# Substitutions in a nanobody against an HTH crp-type protein

The starting design is a 126-residue nanobody (VHH) that sits against a largely helical patch on its target, an HTH crp-type domain-containing protein from Gammaproteobacteria.

Target sequence: MGNEIAKDQQIHTLLSSYTAEELTASFLLGLSSRYARLSLSPTRFLLPMTRGDIGEYLGLTVETVSRIFTPLQKIGLTSVTNRKIELLDIQNLREIISST

Starting design: QVQLVESGGGSVQAGGSLRLSCAASGNFFGIFNMGWFRQAPGKEREGVAALRLLSDDTYYADSVKGRFTVSLDNAKNTVYLQMNSLKPEDTALYYCAAAKKYRRDDRMYVGDVDYWGQGTQVTVSA

A model of the two together, with the target as the first chain:
Amino acid sequence: MGNEIAKDQQIHTLLSSYTAEELTASFLLGLSSRYARLSLSPTRFLLPMTRGDIGEYLGLTVETVSRIFTPLQKIGLTSVTNRKIELLDIQNLREIISST
Amino acid sequence: QVQLVESGGGSVQAGGSLRLSCAASGNFFGIFNMGWFRQAPGKEREGVAALRLLSDDTYYADSVKGRFTVSLDNAKNTVYLQMNSLKPEDTALYYCAAAKKYRRDDRMYVGDVDYWGQGTQVTVSA
């Protein structure tokens, strides 16, 4: 019991070692790459899911996901209107995930 | 680019308080951290407090923990440094700073700073 709980917590700690902004940036870049492979815009696309769905996918609360999109827009990495997103600065998004 | 203008410096007796303001104007494109540095005469510029724009995480130098608080007012684009229980050793020129380099570390480093304010003097007399 204790060893199994400790291993489980250790695994969860490793999986959660990334910050919310790193997870969100990786998610957006992944979508960008997927759209590029389909010969669609890599920088301008519809988000295929709600903020709650994104949170469930990333292991983040909907509050956390919603909060992160605001400063991402303020610092010029993204622009979001409804479900339409534009990636304004892919290089800086990559800097976020490359720092790990 | 962003321009940073500090205010709120002055002279105060030991044990007193001051609140520094850093009004930021322009665009924040690519800015991941904002914070405060200070430089006493004959010493190197050192980080005092920082906050990450993408999160609520803050950093404080050991010498100011529990006495100083950094905060951001997004509506006014203003970063504050509330300084309580001031000591003569806090006497310095205080600089607002902004950095475009992303780091997972909450700390802000001099070498990463892209934009500096002009500085505001804080003098703490015994």

The nanobody's CDR1 and CDR2 loops gather around target I75, while CDR3 reaches target E21, E22 and the final helix. Numbering is sequential along each chain and follows no antibody scheme. Every structure and effect here is computed, and none is measured.

Each candidate is made from, and compared with, the current lead, which is initially the starting design. All substitutions are in the nanobody.

## F29S and D56G

F29 in CDR1 rests against target I75 and G76, and D56 in CDR2 grazes target R67. Do F29S and D56G do anything to binding?

Prediction: Yes, they weaken it, and the lead stays. S29 hydrogen-bonds to target D89, while G56 makes no lasting contact. The new bond may not repay the loss of both old side chains.

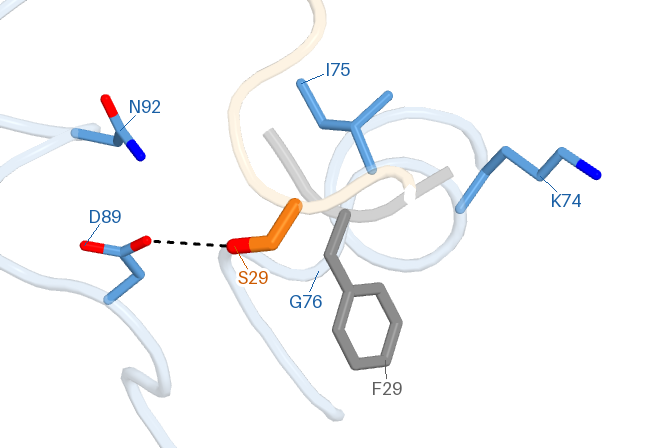
F29S near target I75, G76 and D89, with the old side chain gray, the new one orange and target residues blue. Here and below, any dashes link polar atoms that lie close in one sampled model; the discussion ignores those that don't recur across predictions.

## I31F and L54V

I31 in CDR1 brushes target I75, and L54 in CDR2 nestles among target E21, P71, L72 and I75. Could I31F and L54V weaken the interaction?

Prediction: Yes, severely, so neither is kept. No reliable bound arrangement emerges. Valine may be too short to fill leucine's place, or phenylalanine may crowd its neighbors.

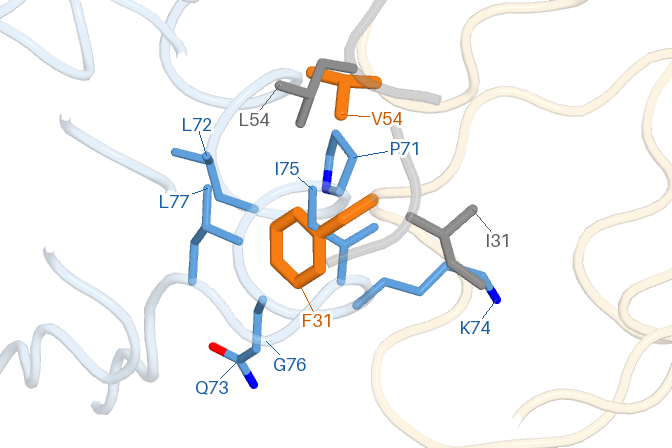
L54V and I31F overlaid on the lead's pose, near target P71, L72 and I75.

## F28H, K101T and R104N

F28 in CDR1 leans on target K74. In CDR3, K101 has no steady partner, while R104 forms a salt bridge with target E22 and lies against target T100. Do F28H, K101T and R104N improve binding, or are they a liability?

Prediction: They are a major liability and are dropped. The pose becomes uncertain. Asparagine lacks arginine's charge and reach, a plausible cause, though the other substitutions may contribute.

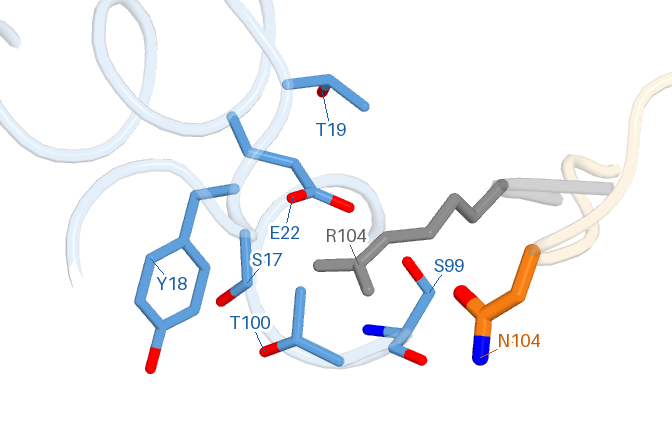
R104N overlaid on the lead's pose, near target E22 and T100.

## I31T and F32N

In CDR1, I31 only skims target I75, whereas F32 fits against target I75, L77, N92 and I96. Do I31T and F32N affect binding?

Prediction: Yes, they weaken it greatly and are discarded. The nanobody cannot be placed with confidence. Small polar asparagine is probably a poor replacement for a ring covering a mostly hydrophobic patch.

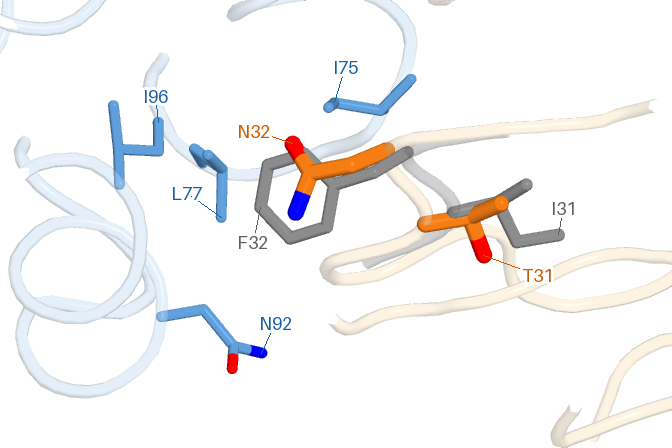
F32N and I31T near target I75, L77, N92 and I96.

## F29H and V110E

F29 lies on target I75 and G76, and V110 in CDR3 has no regular target contact. Could F29H and V110E weaken the interaction?

Prediction: Unlikely; they should strengthen it, and this candidate becomes the current lead. H29 both hydrogen-bonds to and rests against target D89, and the nanobody's R104 gains a hydrogen bond to the backbone of target S17. Serine also bonded to D89, so histidine may help by offering a ring as well. E110 has no steady partner, but an indirect contribution remains possible.

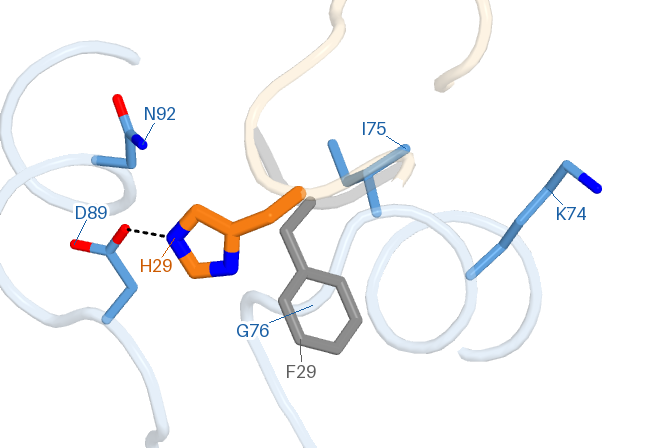
F29H near target I75, G76 and D89.

## F28D and Y102L

F28 now just brushes target K74 and I75. Y102 in CDR3 hydrogen-bonds to target E21 and E22 and presses against target E21, I96 and S99. Are F28D and Y102L an improvement or a liability?

Prediction: A serious liability, so the lead holds. No trustworthy pose is found. Leucine has no hydroxyl to offer the glutamates, which may explain the loss, although D28 also adds a charge.

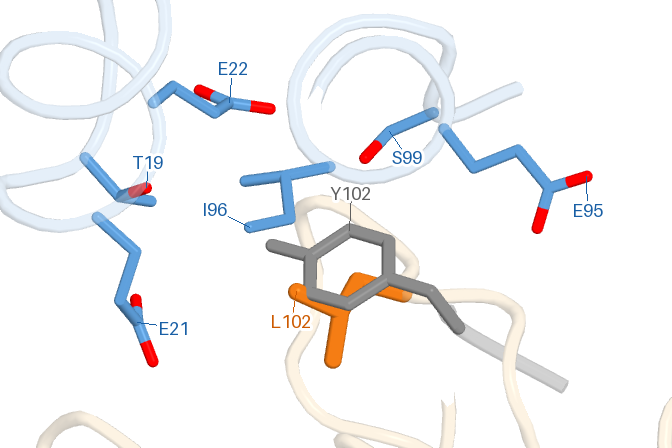
Y102L near target E21, E22, I96 and S99.

## L53E and L54E

In CDR2, L53 touches target I75, and L54 contacts target E21, P71, L72, I75 and I96. Do L53E and L54E change binding at all?

Prediction: Yes, it becomes far weaker, and both are dropped. The docking is unreliable. Two carboxylates probably suit this greasy surface badly, and target E21 could repel them.

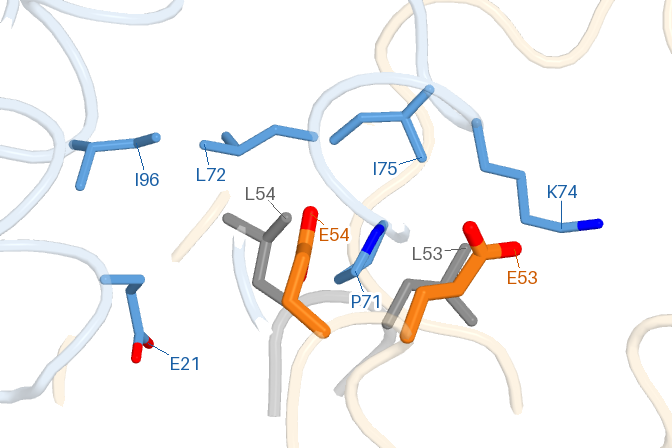
L54E and L53E overlaid on the lead's pose, near target E21, P71, L72 and I75.

## H29M and G30V

H29 bonds to target D89, and its CDR1 neighbor G30 makes a backbone-to-backbone hydrogen bond with target I75. Could H29M and G30V weaken the interaction?

Prediction: Yes, sharply, so the lead is unchanged. The complex has no convincing arrangement. Methionine cannot replace histidine's hydrogen bond, and branched valine may obstruct the close backbone approach.

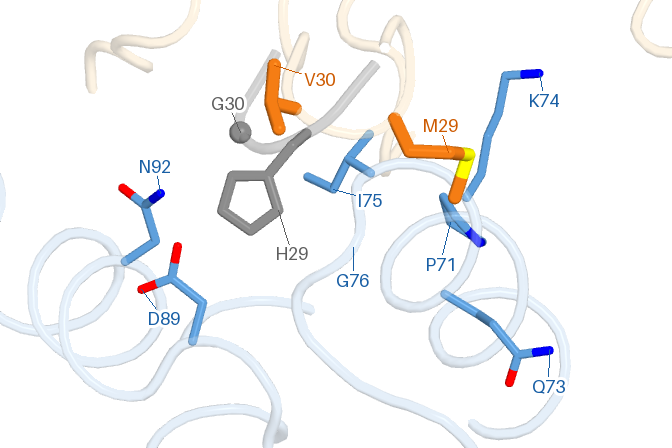
H29M and G30V overlaid on the lead's pose, near target I75, G76 and D89.

## F28L, R52K and R104Q

F28 grazes target K74 and I75, and R52 in CDR2 forms a salt bridge with target E21. R104 bonds to target E22 and the backbone of target S17. Do F28L, R52K and R104Q help or hinder?

Prediction: They hinder binding badly and are set aside. The pose is in doubt. Lysine preserves the charge at 52, so neutral Q104 is a likelier culprit, though F28L cannot be excluded.

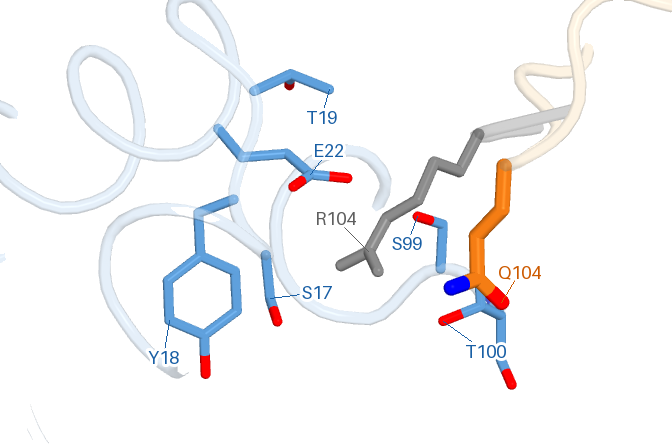
R104Q overlaid on the lead's pose, near target S17 and E22.

## S55N and R104S

S55 in CDR2 lightly touches target E21, while R104 engages target S17 and E22. Do S55N and R104S do anything to binding?

Prediction: Yes, they weaken it and are not kept. N55 gains a hydrogen bond to target E21, but S104 only brushes target S99, and the nanobody's Y102 stops resting against E21. The added bond apparently cannot offset these losses.

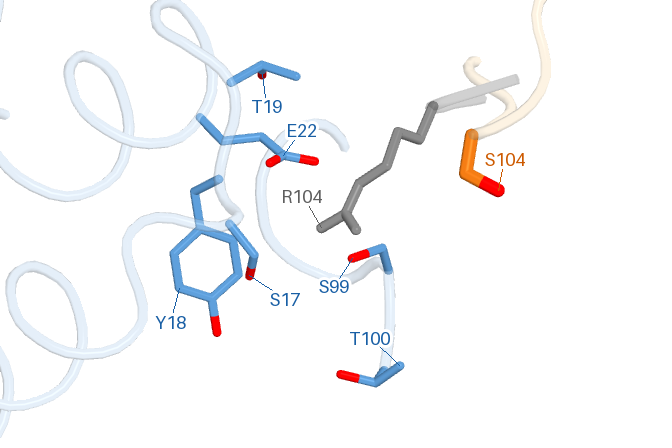
R104S near target S17, E22 and S99.

## H29S and R104S

H29 holds target D89, and R104 holds target S17 and E22. Could H29S and R104S weaken the interaction?

Prediction: Yes, heavily, and the lead stands. No dependable pose remains. R104S left a recognizable interface when paired with S55N, so shrinking two polar anchors at once may be too much.

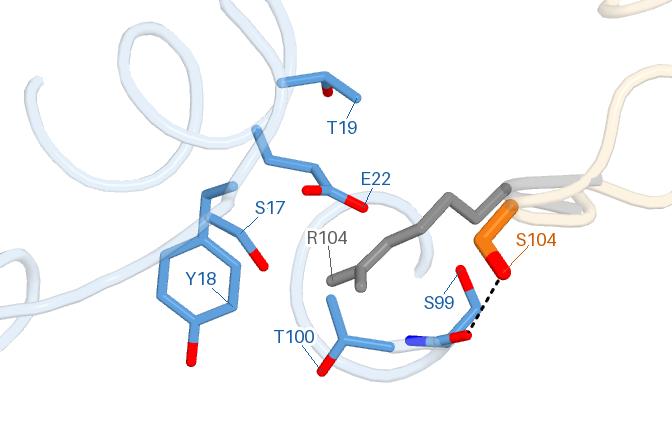
R104S near target S17, T19 and E22.

## D56E and Y102L

In this model of the lead, D56 forms a salt bridge with target R67. Y102 spans target E21, E22, I96 and S99. Do D56E and Y102L improve binding, or are they a liability?

Prediction: They are a large liability and are rejected. The placement is uncertain. D56E preserves charge, and both candidates carrying Y102L fare badly, which points toward the missing tyrosine without isolating it.

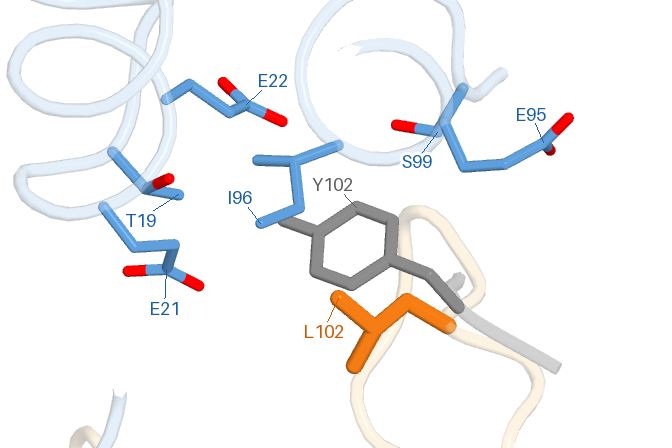
Y102L overlaid on the lead's pose, near target E21, E22 and I96.

## G30S and D56R

G30 bonds to the backbone of target I75, and D56 pairs with target R67. Do G30S and D56R make any difference?

Prediction: Yes, binding is much weaker, so neither carries forward. No credible pose appears. R56 would face a like charge, and even serine's small side chain may disturb a loop shape that glycine allows.

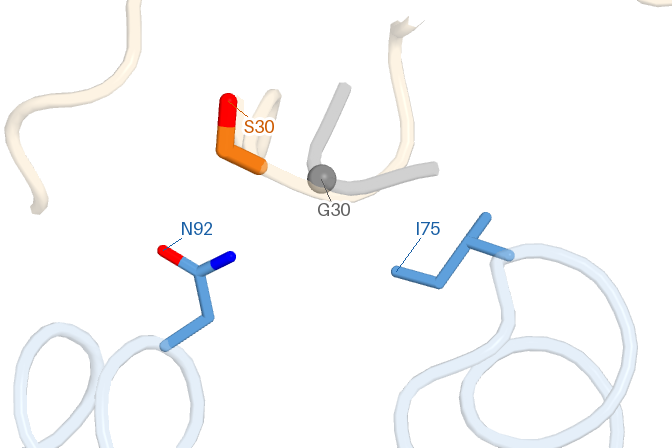
G30S near target I75 and N92.

## R52K, L53I and A99S

R52 forms a salt bridge with target E21, L53 rests on target I75, and the nanobody's A99 in CDR3 has no steady partner. Could R52K, L53I and A99S weaken the interaction?

Prediction: Unlikely; they should strengthen it, and all three enter the current lead. K52 only grazes target E21, I53 brushes target P71 and I75, and the new serine makes no lasting contact. Charge at 52 and hydrophobicity at 53 are preserved, but the contacts do not explain the gain.

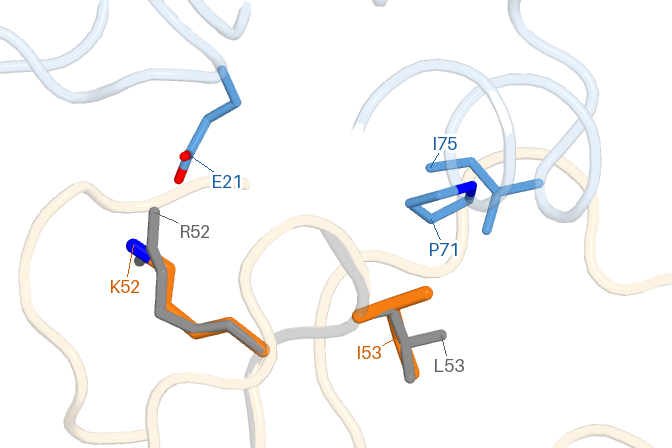
L53I and R52K near target E21, P71 and I75.

## N33T and D106G

Neither N33 in CDR1 nor D106 in CDR3 contacts the target consistently. Do N33T and D106G improve binding, or are they a liability?

Prediction: They improve it, giving a new current lead. Both positions still lack steady partners, yet bonds appear elsewhere. The nanobody's framework N74 hydrogen-bonds to target K74, its K101 forms a salt bridge with target E95, and its Y102 hydrogen-bonds to target T19. The substitutions may act by reshaping the loops.

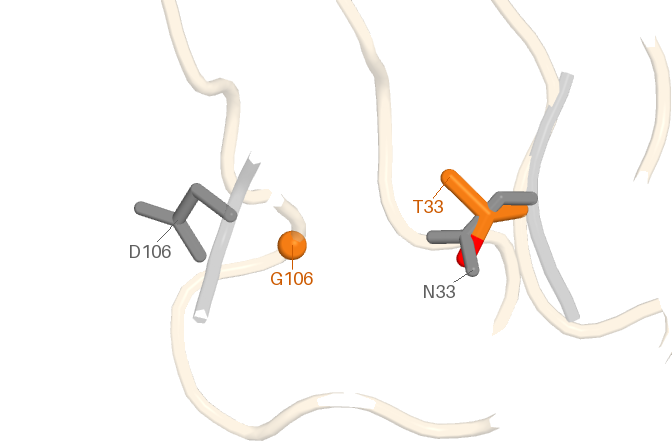
N33T and D106G, with no target residue close enough to be drawn.

## I31Q and D56I

I31 skims target I75, and D56 here only brushes target R67. Do I31Q and D56I affect binding?

Prediction: Yes, they weaken it, and the lead stays. Q31 still skims I75, while I56 has no steady contact. The nanobody's H29 settles against target G76, but its R104 no longer lies against target E22. That loss, or removing the acid near R67, may be responsible.

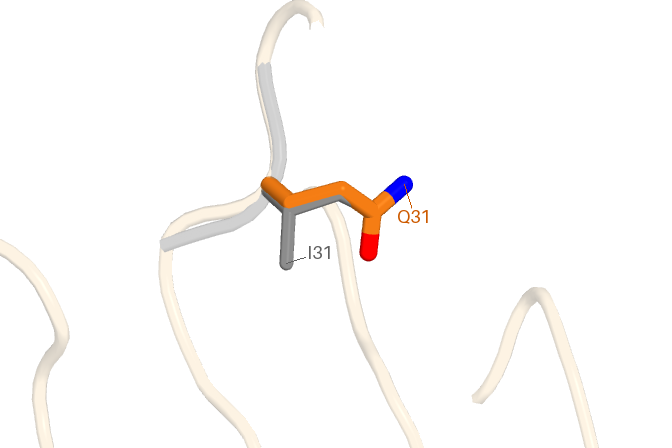
I31Q, with no target residue close enough to be drawn.

## The final design

The best design carries F29H, N33T, R52K, L53I, A99S, D106G and V110E. It is predicted to bind far better than the start, with a confidently modelled interface in which K52 does form a salt bridge with target E21.

Final sequence: QVQLVESGGGSVQAGGSLRLSCAASGNFHGIFTMGWFRQAPGKEREGVAALKILSDDTYYADSVKGRFTVSLDNAKNTVYLQMNSLKPEDTALYYCAASKKYRRDGRMYEGDVDYWGQGTQVTVSA

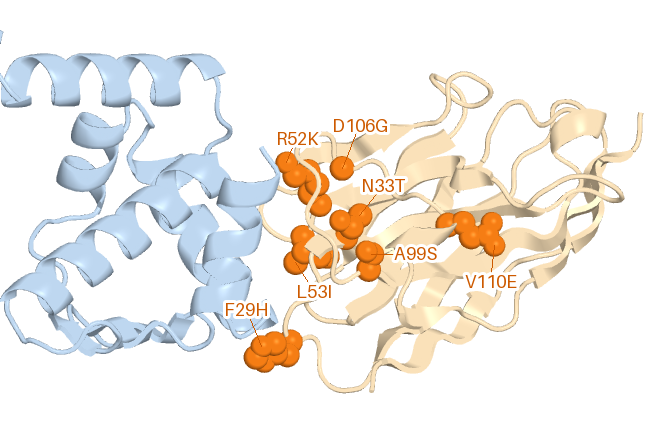
The final complex, with the target pale blue, the nanobody pale orange and the substituted side chains as orange spheres.

## What does this target want from a binder?

The predictions favor a hydrophobic center, with nanobody F32 and L54 covering the surface around target I75 and G30 bonding to its backbone. Framework N74 and N77 hydrogen-bond to target K74 alongside.

Around that center, they favor partners for the target's acids: histidine at 29 for D89, positive side chains at 52, 101 and 104 for E21, E95 and E22, and tyrosine at 102 to bond with T19, E21 and E22 while covering I96. Positions without direct contacts may also help indirectly.

They disfavor acids at 53 and 54, smaller side chains at 32 and 54, any side chain at 30, and loss of Y102 or R104. Candidates replacing F28, I31 or D56 also fare worse in the models. Because substitutions always come in groups, each single-position preference remains an inference.